Point mutations in a minibinder against a Bacteroidales DUF3876 protein

The target is a DUF3876 domain-containing protein from Bacteroidales.

Target sequence: MIKTEITLQTKGRLIADPRFQLLGEWESCEGAPNDIEISEHGGRFFIFFGVNYNSELVEKSEMYPLHYDRDNDVFLFFKCGIRTELLPDPDGSFLTIYPNDSYKRKDGSFEDYSMHLTE

Starting design, a 67-residue minibinder: PSREFIEELISILKEYAGKVSILEIMAIFMERVGESPEADELLEDVARLLAQEGMSIEELIRELESQ

Folding the sequences together gives this model.
Amino acid sequence: MIKTEITLQTKGRLIADPRFQLLGEWESCEGAPNDIEISEHGGRFFIFFGVNYNSELVEKSEMYPLHYDRDNDVFLFFKCGIRTELLPDPDGSFLTIYPNDSYKRKDGSFEDYSMHLTE
Amino acid sequence: PSREFIEELISILKEYAGKVSILEIMAIFMERVGESPEADELLEDVARLLAQEGMSIEELIRELESQ
Repeated sequence: MIKTEITLQTKGRLIADPRFQLLGEWESCEGAPNDIEISEHGGRFFIFFGVNYNSELVEKSEMYPLHYDRDNDVFLFFKCGIRTELLPDPDGSFLTIYPNDSYKRKDGSFEDYSMHLTE
Repeated sequence: PSREFIEELISILKEYAGKVSILEIMAIFMERVGESPEADELLEDVARLLAQEGMSIEELIRELESQ
């Protein structure tokens, strides 16, 4: 029931706000020191970078509001004023942060993060 | 970041700190002031301040008031 209800709400929110597809935790594919987390709070999206790939105690020292450019169908944030774009693969399993940082979604994290959506 | 944005964030911090998470405070802020590069810059600065060891919400408010 709860998974089905969240899935239906998430599908509706994907139509209205494509950033919902990005929710979850993402592991660096290239051994970079930082995994990422994308979460939603109050209708706003945030991307976080950790400093330790495998630590639940990683302090989140970098946080950026995450935006969607509807005209160009691209996701972005500004890092020290520099436009930084990211693009998920069509199946939602991988994410690229330009120019070349690749990430794989942690299994189940989309569902875990989307459970906090306002009903 | 404009003084108006800073004052709005201070007001939200004073009202909601201890009642909701800092991310919810940031979301309330973005709802009130709208999305803009200037608002993003302020939230980026706040996140960096809060990542500093020993930074409390009270210290954050004092830092923002000094700007």

All structures and binding effects described here are predicted by computation, and none has been measured.

1. The first mutation, L23Y, replaces a leucine in binder helix 2 that rests against the target's His41 and Phe48. The mutant ranks worse than the starting design, which remains the incumbent. It cannot be placed reliably on the target, perhaps because tyrosine is too bulky to fit beside these rings.

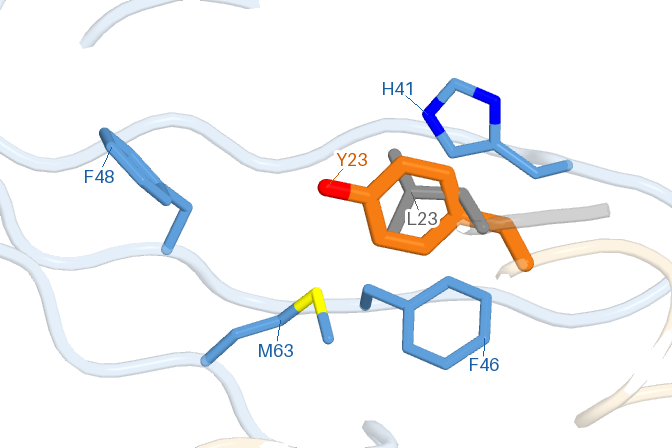
L23Y near target His41, Phe46, Phe48 and Met63, with the old side chain in gray, the new one in orange and target residues in blue. These views use one predicted model apiece and draw its polar contacts as dashes; the discussion ignores those that don't recur across predictions.

2. E31D shortens a helix 2 glutamate that forms a salt bridge with target Arg44. Predicted affinity is much higher, and this mutant becomes the incumbent. Asp31 makes the same salt bridge, so the contacts alone do not explain the gain. A shorter side chain may lose less freedom when it pairs with the arginine.

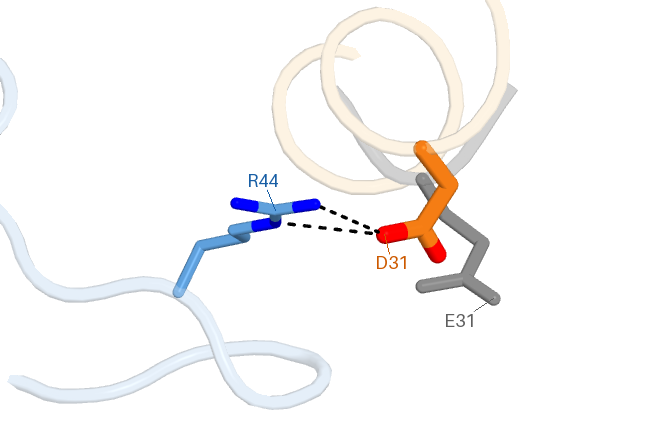
E31D with target Arg44.

3. In helix 3, Q52N alters a glutamine that has no consistent contact with the target. The mutant ranks about level with the incumbent and is not kept. Asn52 touches target Ser61 and hydrogen-bonds to its backbone, while binder Leu43 loses contact with target Pro65. The two changes may offset each other.

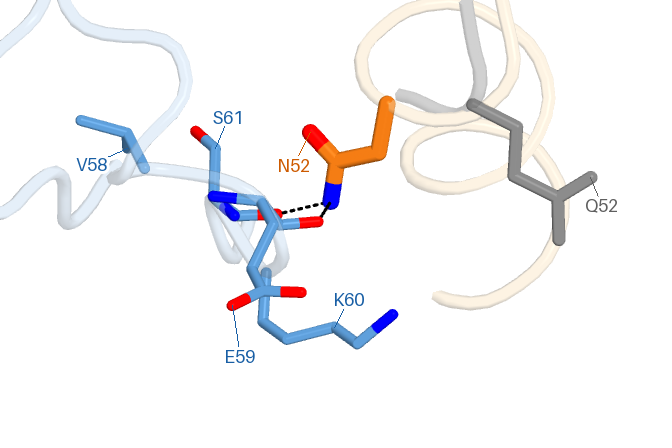
Q52N with target Val58, Glu59, Lys60 and Ser61.

4. The binder's Glu44, in helix 3, lies against target Tyr64, and E44D shortens it by a methylene group. This mutant scores far below the incumbent, and its binding mode is uncertain. The interface at this stage may depend on glutamate's reach, or on its greater tendency to form a helix.

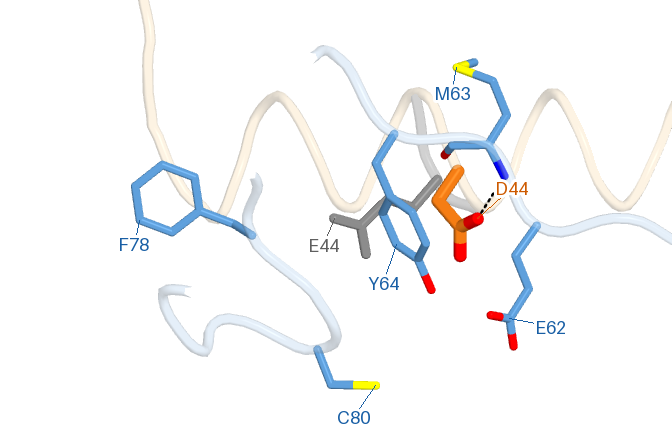
E44D with target Glu62, Met63, Tyr64, Phe78 and Cys80.

5. E35N changes a binder loop glutamate that forms a salt bridge with target Arg44 and touches target His67. The mutation is predicted to be very harmful. Asn35 hydrogen-bonds to Arg44, but both the salt bridge and the His67 contact are gone. A side chain that is shorter as well as uncharged seems unable to span the two residues.

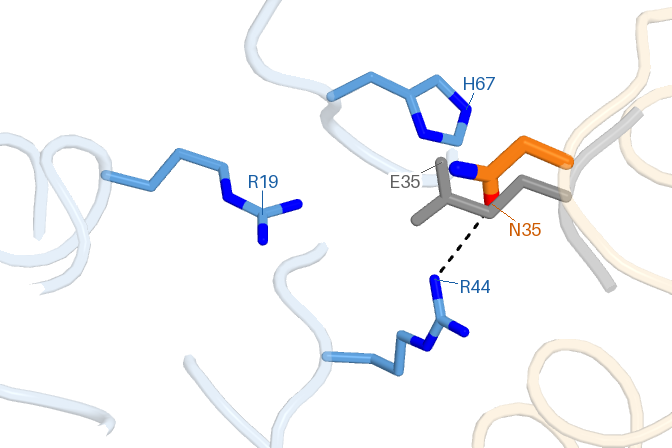
E35N with target Arg19, Arg44 and His67.

6. L43Y puts an aromatic ring in place of the helix 3 leucine that contacts target Pro65. The mutant underperforms the incumbent in silico by a wide margin. No dependable arrangement of the complex emerges, which suggests that this space suits a smaller, wholly nonpolar side chain.

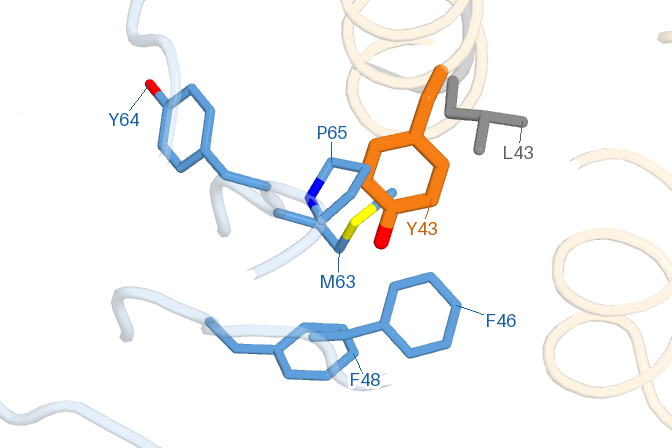
L43Y, laid onto the earlier design's pose, with target Phe46, Phe48, Met63, Tyr64 and Pro65.

7. Binder Asp40, in helix 3, sits against target Pro65 and His67 and hydrogen-bonds to the histidine. D40Q lengthens it and removes its charge. Predicted affinity is much lower, and the mutant's position on the target is unresolved. Glutamine may be too long to make the same hydrogen bond without displacing the helix.

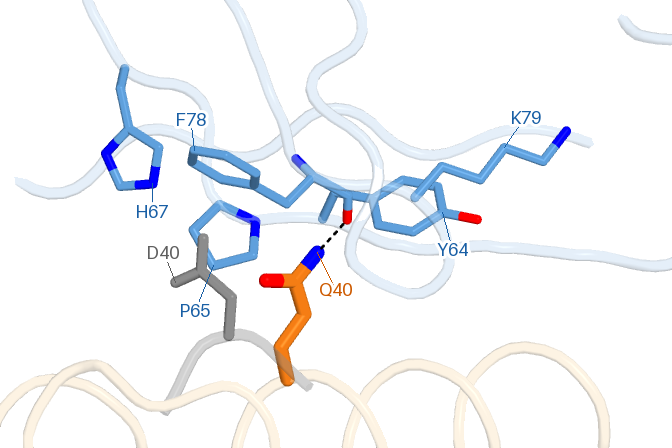
D40Q with target Tyr64, Pro65, His67, Phe78 and Lys79.

8. M30W replaces the helix 2 methionine nestled among target Arg44, Phe46 and Pro65. The mutant ranks far worse and has no well-defined docking position. A flexible methionine can mold itself to this surface, whereas the large, rigid indole probably cannot.

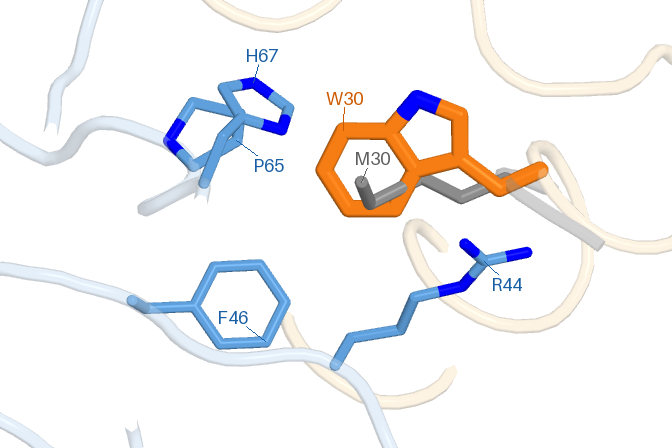
M30W with target Arg44, Phe46, Pro65 and His67.

9. A27Y enlarges a helix 2 alanine that lies against target Gly42 and Arg44. The change is predicted to be strongly harmful, leaving E31D as the incumbent. The modelled complex is unreliable. The helix probably passes too close to the target's Gly42 loop to admit a ring.

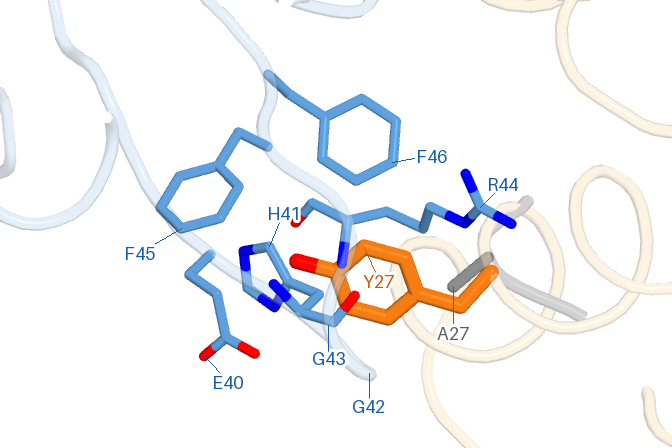
A27Y, laid onto the earlier design's pose, with target residues Glu40 through Phe46.

10. A47W enlarges a helix 3 alanine whose only target contact is Met63. The mutant greatly outperforms the incumbent in silico and replaces it, so subsequent mutants are built on E31D plus A47W. Trp47 contacts target Phe48, Glu62 and Met63 and hydrogen-bonds to the backbone of Lys60. Binder Gln52 now touches target Ser61 and bonds to its backbone, while binder Leu43 loosens from Pro65. The indole likely covers hydrophobic surface that alanine left open, with its NH adding a polar anchor.

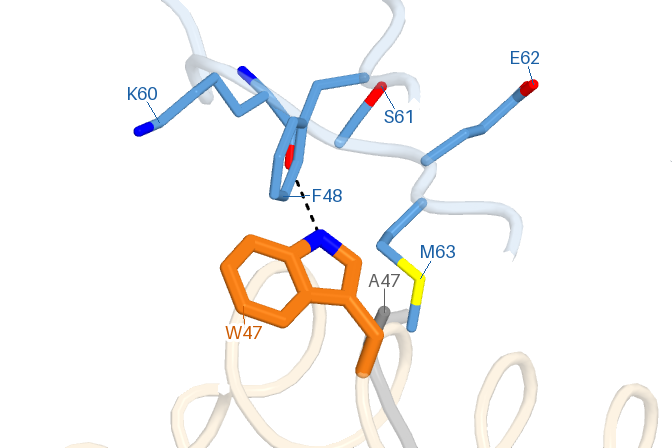
A47W with target Phe48, Lys60, Ser61, Glu62 and Met63.

11. E44D is tested again in this background, where binder Glu44 touches both Tyr64 and Pro65 of the target. It is now predicted to be harmless, though no improvement, and is not adopted. Asp44 retains only Tyr64, and binder Pro37 gains a contact with target Phe78. Anchoring by Trp47 may make the interface less dependent on position 44.

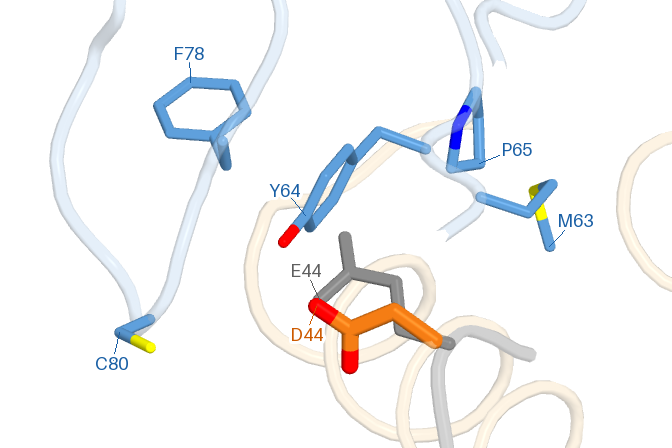
E44D with target Met63, Tyr64, Pro65, Phe78 and Cys80.

12. E35H substitutes histidine for the loop glutamate that links target Arg44 and His67. The mutant scores below the incumbent. His35 still touches His67 but no longer engages Arg44. Its mostly neutral ring is probably a poor stand-in for a flexible side chain with a polar tip.

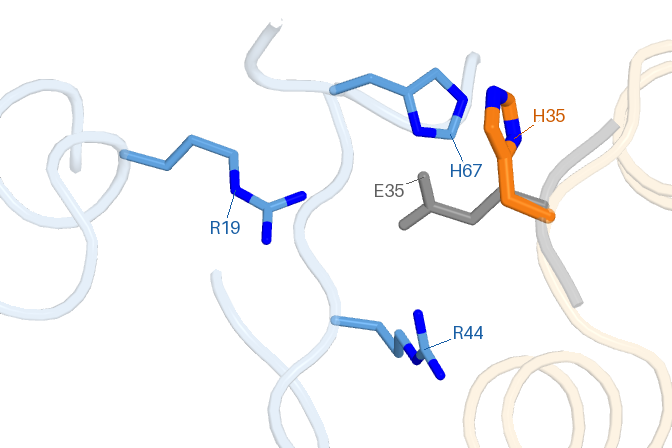
E35H with target Arg19, Arg44 and His67.

13. D40S trims the binder aspartate that contacts target Pro65 and His67. Predicted affinity is essentially unchanged, and the incumbent stays. Ser40 preserves the Pro65 contact and the hydrogen bond to His67. Elsewhere, binder Glu35 gains a salt bridge with target Arg19 and lies against Arg44, and binder Pro37 meets target Phe78. A short hydrogen-bonding side chain appears sufficient here, even without a charge.

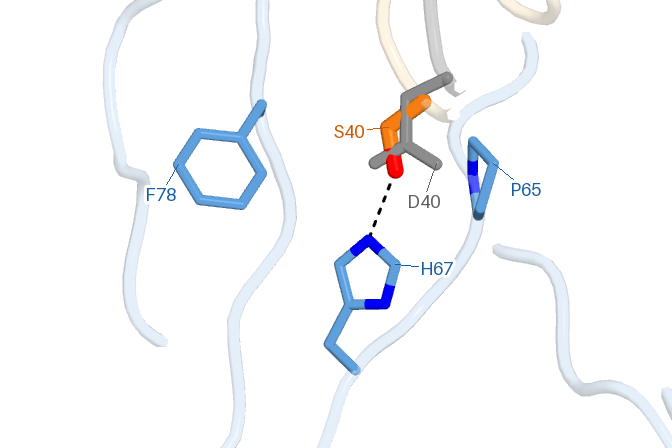
D40S with target Pro65, His67 and Phe78.

14. L43E introduces a charge at binder Leu43, which now only grazes target Met63 and Pro65. The mutant ranks far worse, and no trustworthy binding mode is found. Such light contact does not account for the loss. The leucine may support the binder's own fold, or a carboxylate may be costly in these nonpolar surroundings.

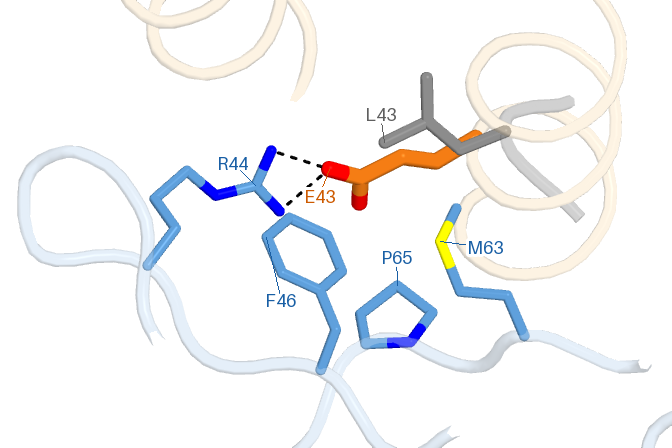
L43E with target Arg44, Phe46, Met63 and Pro65.

15. A27E places a glutamate at the binder alanine facing target Gly42 and Arg44. The mutant scores well below the incumbent. Glu27 touches the same two residues but forms no salt bridge with the arginine. Together with A27Y, this suggests a tight site with little room for a larger side chain.

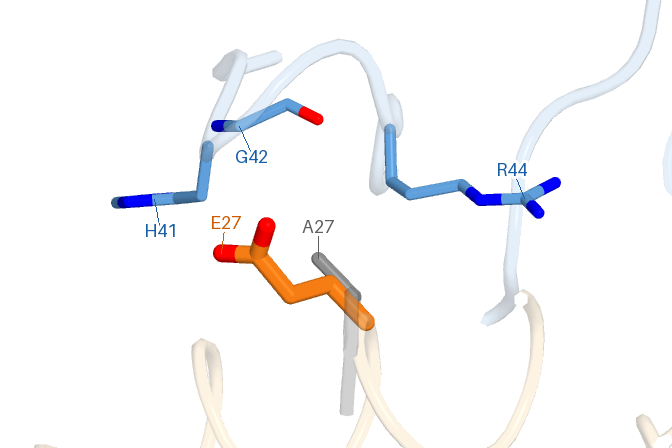
A27E with target His41, Gly42 and Arg44.

16. E35Q neutralizes binder Glu35, the partner of target Arg44 and His67, while preserving its length. The mutation is predicted to be harmless but brings no gain, so Glu35 is retained. Gln35 gives up the salt bridge, stays against His67 and adds a hydrogen bond to it. That bond may compensate, implying that reach and hydrogen bonding can substitute for charge.

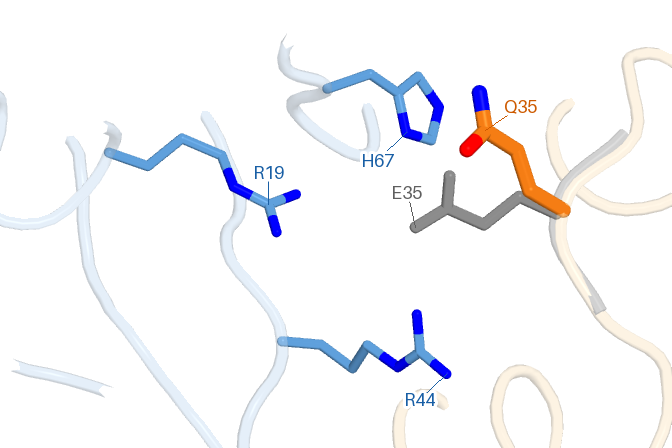
E35Q with target Arg19, Arg44 and His67.

17. E35K reverses the charge of the same glutamate between target Arg44 and His67. Predicted affinity is far lower. Lys35 loses both partners and merely brushes target Tyr68, probably because the nearby Arg19 and Arg44 repel it.

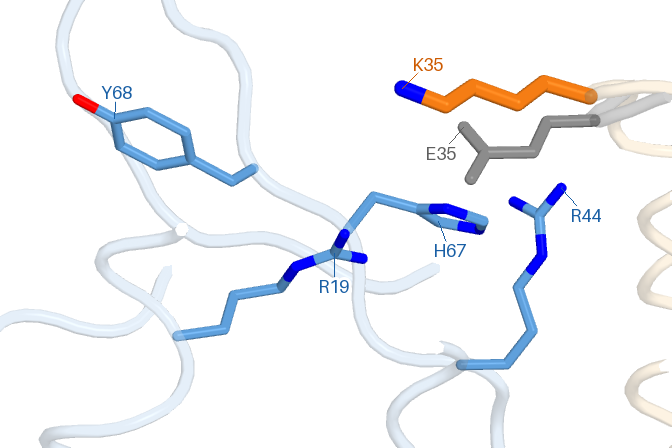
E35K with target Arg19, Arg44, His67 and Tyr68.

18. M30K exchanges the binder methionine contacting target Arg44, Phe46 and Pro65 for a lysine of similar length. The mutant badly underperforms in silico, and its placement is uncertain. Lysine would bring a positive charge onto a largely nonpolar patch next to an arginine, which is likely unfavorable despite its flexibility.

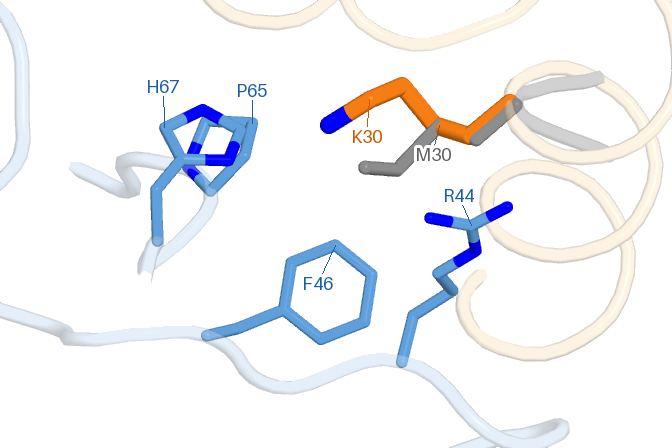
M30K, laid onto the earlier design's pose, with target Arg44, Phe46, Pro65 and His67.

The best design overall carries E31D and A47W. It ranks far better than the starting design, and its interface is predicted with confidence.

Final sequence: PSREFIEELISILKEYAGKVSILEIMAIFMDRVGESPEADELLEDVWRLLAQEGMSIEELIRELESQ

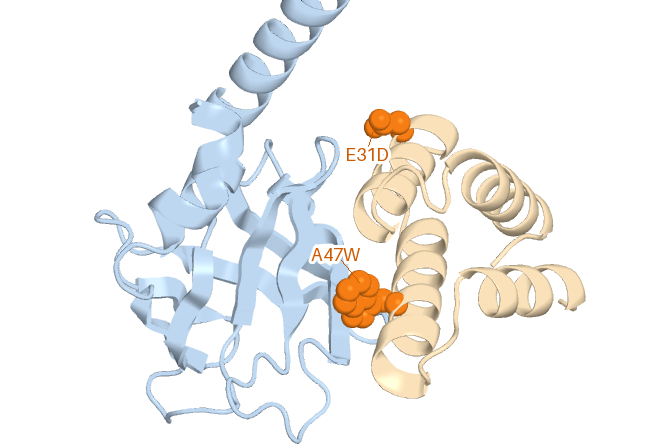
The final complex, with the target in pale blue, the binder in pale orange and the side chains that differ from the start as orange spheres.

The predictions favor a binder that covers the target's Phe46, Phe48, Met63 and Pro65 with closely fitted hydrophobic side chains. Binder Leu23, Met26 and Met30 do this from helix 2, although Met26 was never varied. From helix 3, Trp47 fills the space by target Phe48 and Met63 and bonds to the Lys60 backbone.

Around this patch, the favored polar residues are aspartate at binder position 31 for target Arg44, glutamate or glutamine at 35 for Arg44 or His67, and a short hydrogen-bonding residue, aspartate or serine, at 40 for His67. Glutamate is the safer choice at binder position 44, since aspartate is tolerated only once Trp47 is present. Either glutamine or asparagine at 52 can reach the backbone of target Ser61.

The predictions argue against enlarging binder Ala27, placing bulky aromatic rings at binder positions 23, 30 or 43, putting a charge at 30 or 43, or bringing lysine near the target's Arg44.